User: The target is a regulatory protein from Actinomycetes.

Target sequence: MALLAGVPDDVRRGFAAQVLGPVLDHDVRSGTGLAETLATFLDESGSWSRTAARLHLHVNTVRYRIGRVEELTGRDLGSFSDRVDLYLALRSR

Starting minibinder sequence: SAFEAFLALVELLAELPDAFLRQIRKDLEEAAGDGDEEAVEREFERRRRRTREELRQLTRRAFDYFALQ

Predicted structure:
Amino acid sequence: MALLAGVPDDVRRGFAAQVLGPVLDHDVRSGTGLAETLATFLDESGSWSRTAARLHLHVNTVRYRIGRVEELTGRDLGSFSDRVDLYLALRSR
Amino acid sequence: SAFEAFLALVELLAELPDAFLRQIRKDLEEAAGDGDEEAVEREFERRRRRTREELRQLTRRAFDYFALQ
């Protein structure tokens, strides 16, 4: 990742842990794929239908999981700046 | 290098807002259905202005960070 090449590893991992830690912890405890769902959602530019299709899930399941991500991180995926932070956190882990 | 990281960030910031706003408009239109098109347009322009402001702030933060490296 050329964007992250100039950031020290401890800063990068600390950012990822601060932002995504609650999501990763939830996934470990529940076996739910919140992080995978978030990553796919961002890859599909926030398209509900394309995310659901890629994951072979119903759209309602994707909406539920993204809502859980927002609750666990305190971020709003309807906010451009929060979306960028989540992009960067995923790439920083 | 810090310069290469800065250039990659600039490229990302040039492309990502358009994709974000396209999906936002689609979501607003879906929520409104056959409703008030003027209300959808007003809300979209509000979101577009906010996104442009956030982009300017993010670009400034990135510039400040890489200028200190």

Expert: All structures and binding changes discussed here come from computational prediction, with nothing measured at the bench.

User: What happens with leucine in place of the binder's Gln23 and phenylalanine in place of Leu58? Gln23 lies against the target's Gly46 and Ser47, and Leu58 against its Val84.

Expert: The pair is predicted to diminish binding, so the starting design remains the parent sequence. No reliable bound arrangement emerges. Leucine may suit that polar loop poorly, or phenylalanine may crowd Val84, but their effects cannot be separated.

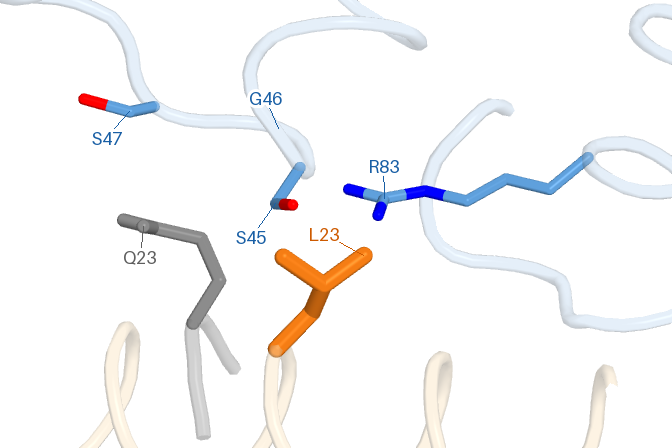
Leucine in place of Gln23 near the target's Ser45, Gly46, Ser47 and Arg83, with the old side chain gray, the new one orange and target residues blue. Dashes in these pictures mark polar contacts in a single prediction; the discussion ignores those that don't recur across predictions.

User: How about lysine in place of Pro17, which rests on the target's Phe80 from the binder's first helix?

Expert: Predicted affinity increases greatly, and this variant becomes the parent sequence. Lys17 still touches Phe80. The binder's Leu13 now meets the target's Val84, Leu58 reaches Ser81, and Gln23 hydrogen-bonds to Arg50, while Ala5 eases off Leu3. Proline lacks a backbone amide hydrogen and disrupts helices, so removing it probably lets this helix settle better against the target.

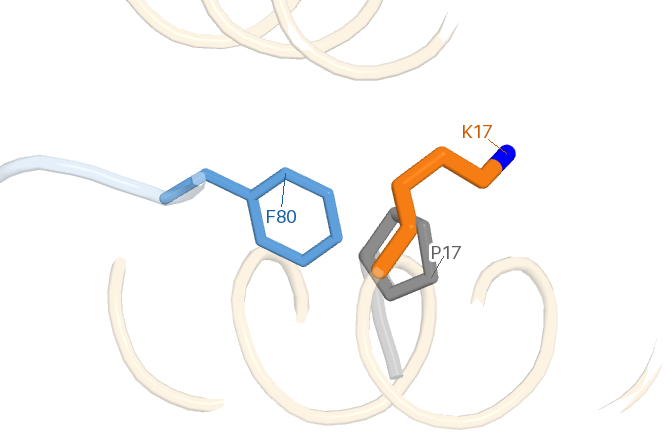
Lysine in place of Pro17, beside the target's Phe80.

User: Next door, Leu16 contacts the target's Phe80 and Tyr87. What does lysine in place of Leu16 do?

Expert: This variant scores below the parent sequence and is dropped. Lysine keeps both aromatic partners, but the binder's Leu12 loses Tyr87 and Gln23 loses its bond to Arg50. Meanwhile Arg61 gains a salt bridge to the target's Asp85, and Tyr65 settles on Val7. A charged group is probably a poor match for this hydrophobic patch.

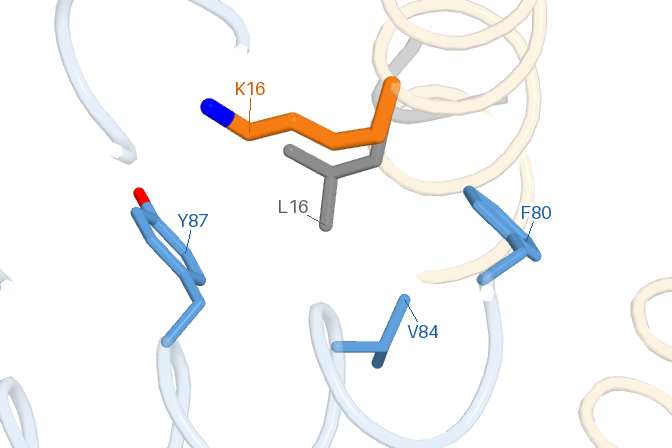
Lysine in place of Leu16, with the target's Phe80, Val84 and Tyr87.

User: And phenylalanine in place of that same Leu16, with valine in place of Tyr65? The tyrosine, in the second helix, only grazes the target's Val7, Pro8 and Val11.

Expert: Together they are predicted to destabilize the complex, and neither is kept. Phe16 adds the target's Arg83 and Val84 to its aromatic partners, but Val65 makes no lasting contact, and the binder's Glu54 loses a hydrogen bond to Ser79. The ring may shift the binder, or valine may be too short at 65.

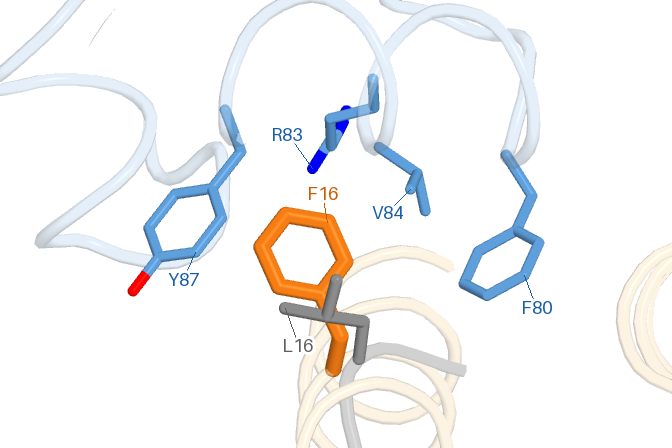
Phenylalanine in place of Leu16, among the target's Phe80, Arg83, Val84 and Tyr87.

User: Asp27 just brushes the target's Gly46. How does methionine in place of Asp27 fare?

Expert: Predicted affinity decreases sharply, so aspartate stays. Methionine finds no stable partner. The binder's Gln23 trades its contacts with Ser47 and Arg50 for a hydrogen bond to the Gly46 backbone, and Leu16 comes off Phe80. Aspartate's negative charge may help position this stretch near the target's Arg50, though no direct bond shows it.

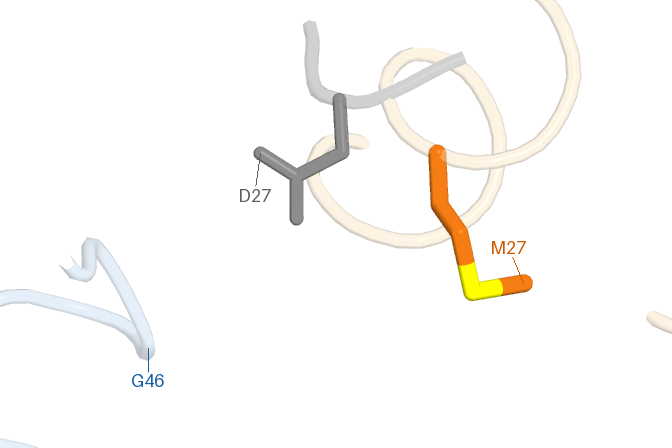
Methionine in place of Asp27, near the target's Gly46.

User: What about methionine in place of Arg61, a second-helix residue with no consistent target contact in the parent sequence?

Expert: It is predicted to diminish binding greatly and is set aside. Met61 has no regular partner either, and the only contact lost is the distant one between the binder's Gln23 and the target's Arg50. The contacts do not explain a drop this large.

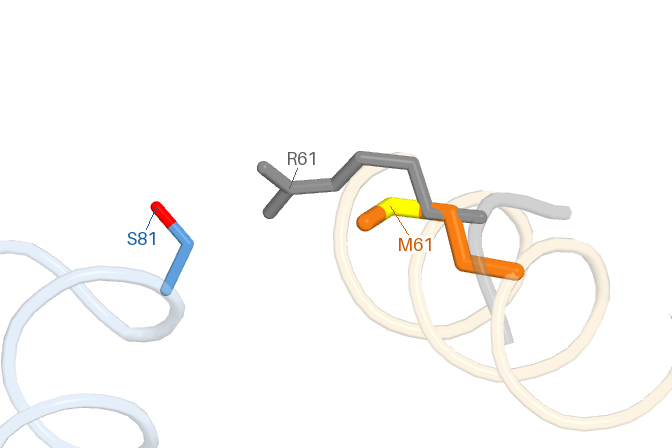
Methionine in place of Arg61, with the target's Ser81.

User: Suppose we put proline in place of Glu37 and glutamine in place of Glu54. Glu37 is off the interface. Glu54 lies against the target's Phe80 and Ser81, hydrogen-bonding to Ser79 and the Phe80 backbone.

Expert: The combination is predicted to boost binding, and both replacements enter the parent sequence. Gln54 keeps those contacts and adds a hydrogen bond to the Ser81 backbone, perhaps helped by an amide that can both donate and accept. Pro37 stays clear of the target but may steady the start of the second helix, where proline is often comfortable. Either could account for the gain.

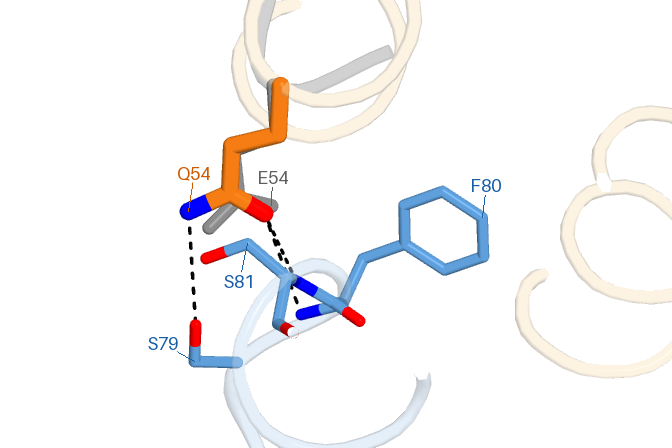
Glutamine in place of Glu54, against the target's Ser79, Phe80 and Ser81.

User: Does arginine in place of Glu15 matter? That first-helix glutamate has no regular partner on the target.

Expert: Predicted affinity is essentially unchanged, and the parent sequence stands. Arginine does not engage the target either, which probably explains why reversing the charge matters so little.

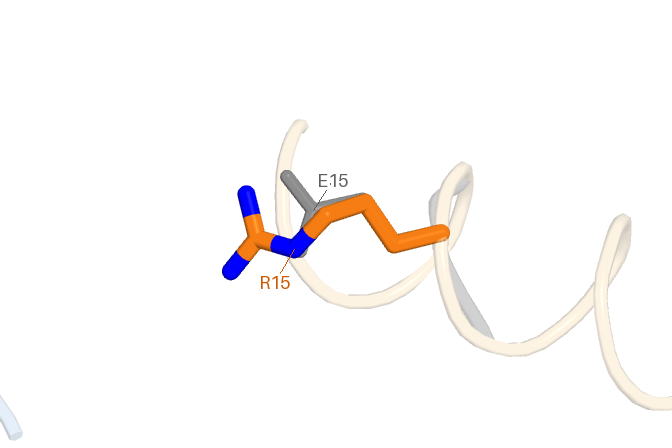
Arginine in place of Glu15, with no target residue close enough to show.

User: What of serine in place of Ala5, along with aspartate in place of Ala14? Ala5 skims the target's Leu3, and Ala14 has no sustained contact.

Expert: The variant scores level with the parent sequence and is not adopted. Ser5 lightly touches the target's Ala2, Leu3 and Gly6, while Asp14 remains unengaged. Both positions seem peripheral enough to accept small polar groups.

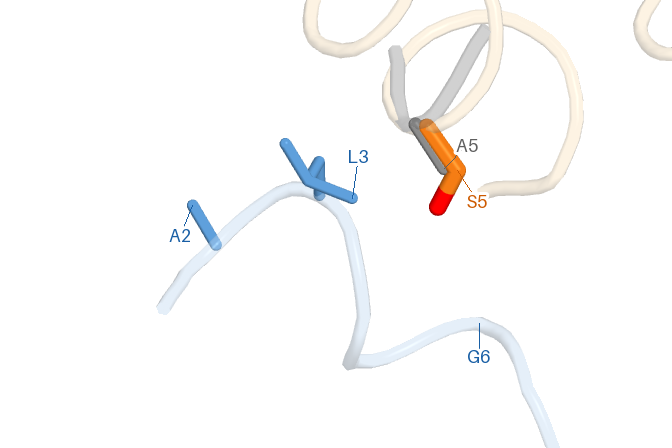
Serine in place of Ala5, near the target's Ala2, Leu3 and Gly6.

User: And serine in place of Ala5 alone, at that same light contact with the target's Leu3?

Expert: Again predicted affinity holds about steady, so alanine stays. Serine brushes the target's Ala2, Leu3, Ala5 and Gly6, apparently too lightly to matter. This also suggests that Asp14 is close to neutral in the paired variant.

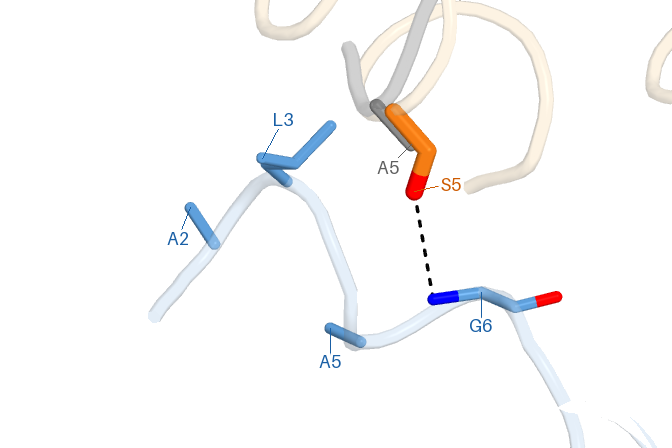
Serine in place of the binder's Ala5, with the target's Ala2, Leu3, Ala5 and Gly6.

User: The binder's Leu9 and Leu12 both sit on the target's Leu3, and Leu12 also meets Tyr87. What follows from aspartate in place of Leu9 and valine in place of Leu12?

Expert: They are predicted to destabilize the complex severely, and both leucines are retained. The binder no longer has a dependable bound position. Aspartate brings charge to a hydrophobic surface, while valine is shorter and less suited to a helix. Either or both could undo the packing.

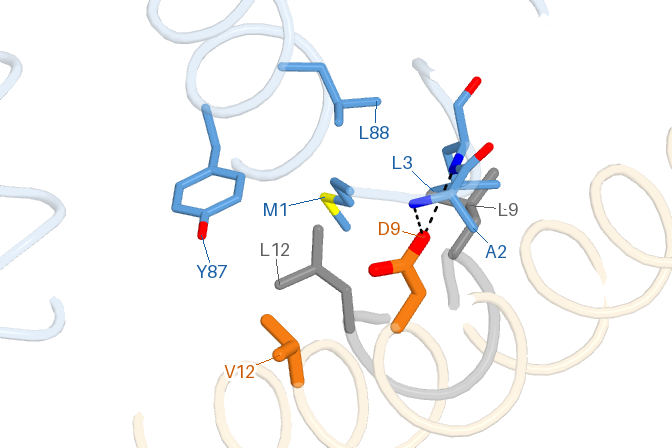
Aspartate in place of Leu9 and valine in place of Leu12, with the target's Met1, Ala2, Leu3, Tyr87 and Leu88.

User: How about arginine in place of Phe3 and alanine in place of Lys26? Phe3 is uninvolved with the target, while Lys26 sits near its similarly charged Arg50.

Expert: Predicted affinity hardly moves, leaving the parent sequence as it is. Neither new residue holds a target contact. Alanine removes the pairing of positive charges, but that repulsion may be weak to begin with, since lysine is flexible and water screens charge.

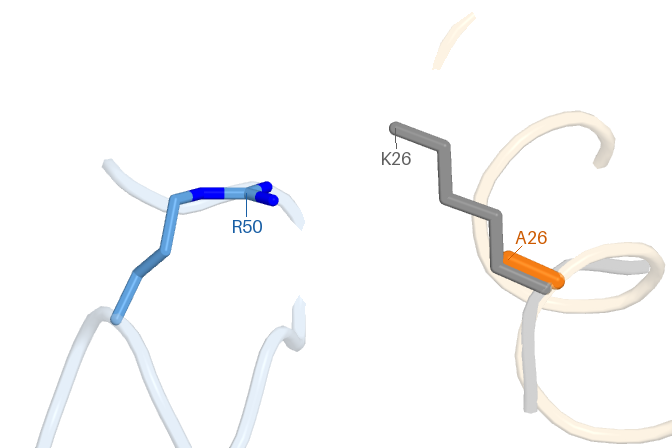
Alanine in place of Lys26, with the target's Arg50.

User: Now consider isoleucine in place of both Leu13 and Phe66. Leu13 rests on the target's Val84, and Phe66 has glancing contacts with its Leu3, Gly6 and Val7.

Expert: This variant scores far below the parent sequence and is discarded. Ile13 touches Phe80 as well as Val84, but the binder's Leu16 loses Phe80 and Ile66 falls out of regular contact. Arg61 again bridges to the target's Asp85. Isoleucine's branch near the backbone may disturb the central packing, though losing the ring at 66 could matter too.

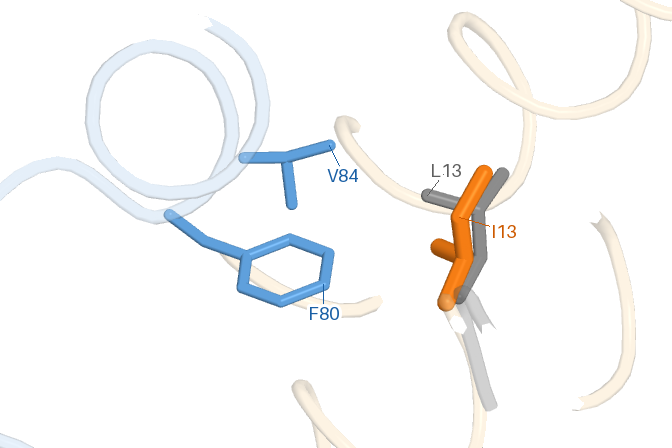
Isoleucine in place of Leu13, beside the target's Phe80 and Val84.

User: What about glutamate in place of Gln54, with phenylalanine in place of Tyr65? Gln54 hydrogen-bonds to the target's Ser79 and the backbone of Phe80 and Ser81. Tyr65 skims its Gly6, Val7, Pro8 and Val11.

Expert: No clear change in binding is predicted, and neither is carried forward. Glu54 bonds to Ser79 and Ser81 without the backbone bonds, Phe65 sits more firmly on Val7 and Val11, and the binder's Arg61 pairs with Asp85. These changes may offset one another, or Pro37 may supply much of the earlier gain.

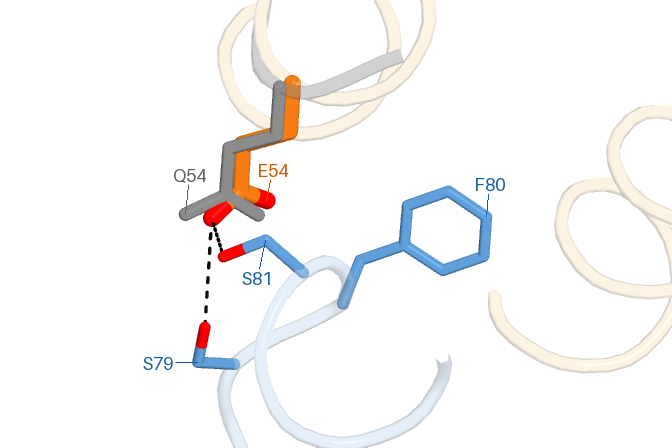
Glutamate in place of Gln54, with the target's Ser79, Phe80 and Ser81.

User: Thr59, in the second helix, makes no lasting target contact. What does valine in place of Thr59 do?

Expert: It scores about the same as the parent sequence, which keeps threonine. Valine is similar in shape and also stays off the target, so the hydroxyl seems unimportant here.

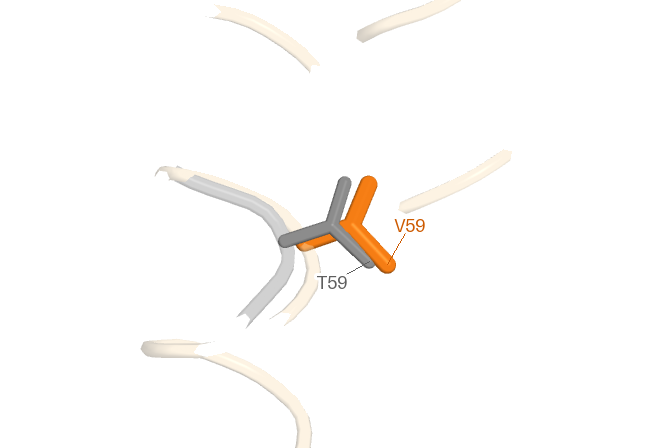
Valine in place of Thr59, with no target residue near enough to draw.

User: And serine in place of Glu15, with tyrosine in place of Arg47? Glu15 is free of the target, while Arg47 hydrogen-bonds to the backbone of its Gly78.

Expert: Predicted affinity decreases, so the variant is passed over. Ser15 has no partner, and Tyr47 merely grazes Gly78. Since position 15 tolerates arginine, the lost backbone bond is the likelier cause, although serine could also weaken the first helix.

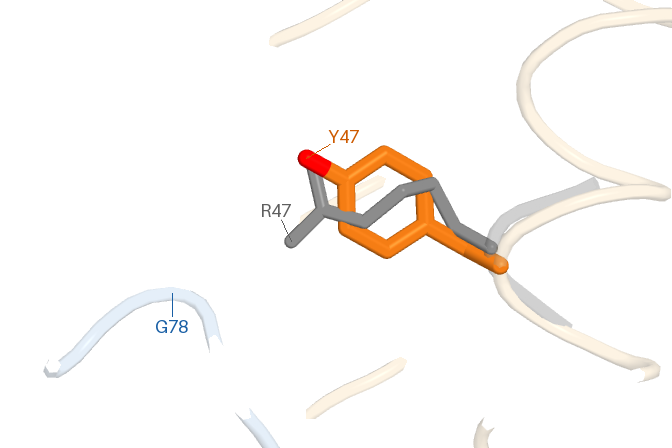
Tyrosine in place of Arg47, near the target's Gly78.

User: What happens with isoleucine in place of Leu9 and glutamine in place of Leu55? Leu9 contacts the target's Leu3, and Leu55 its Phe80.

Expert: The complex is predicted to be about as stable as before, so the parent sequence stays. Ile9 loses its hold on Leu3 and Gln55 only brushes Phe80, while the binder's Phe66 settles on Gly6. Those leucine contacts appear dispensable. The earlier collapse with Asp9 and Val12 therefore more likely reflects the added charge or the loss of Leu12.

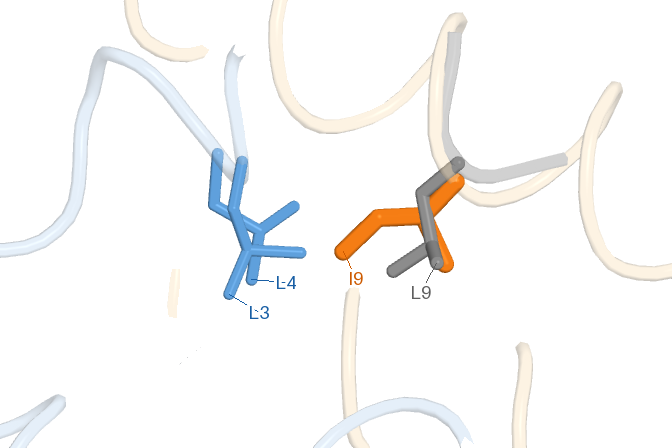
Isoleucine in place of Leu9, with the target's Leu3 and Leu4.

User: Which design comes out best overall?

Expert: The one with lysine in place of Pro17, proline in place of Glu37 and glutamine in place of Glu54. It scores far above the starting design, with a confidently predicted interface.

Final sequence: SAFEAFLALVELLAELKDAFLRQIRKDLEEAAGDGDPEAVEREFERRRRRTREQLRQLTRRAFDYFALQ

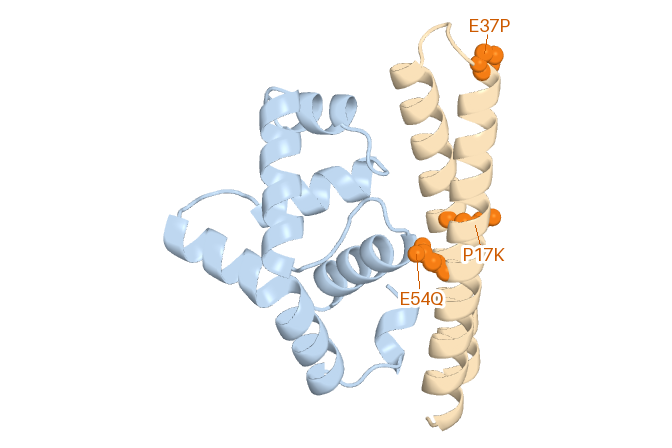
The whole final complex, with the target pale blue, the binder pale orange and side chains that differ from the start as orange spheres.

User: So what does this target want from a binder?

Expert: The predictions favor hydrophobic cover over the target's Phe80, Val84, Tyr87 and Leu3, supplied chiefly by the binder's Leu12, Leu13, Leu16, Phe20 and Leu58. Lys17 and Thr51 help surround Phe80, and the first helix does much better with lysine than proline at 17.

Around that patch, they favor polar side chains: Arg47 bonding to the target's Gly78 backbone, glutamine or glutamate at 54 against Ser79 through Ser81, and Gln23 beside Gly46 and Ser47. Pro37 is worth keeping, though its own contribution is unresolved. Binder positions 5, 14, 15 and 59 look tolerant.

They disfavor lysine at 16 and methionine in place of Asp27 or Arg61, even though those two hardly engage the target. Paired variants also argue for caution with charge at 9, valine or isoleucine at 12 and 13, larger rings at 16 or 58, and loss of the rings at 65 and 66.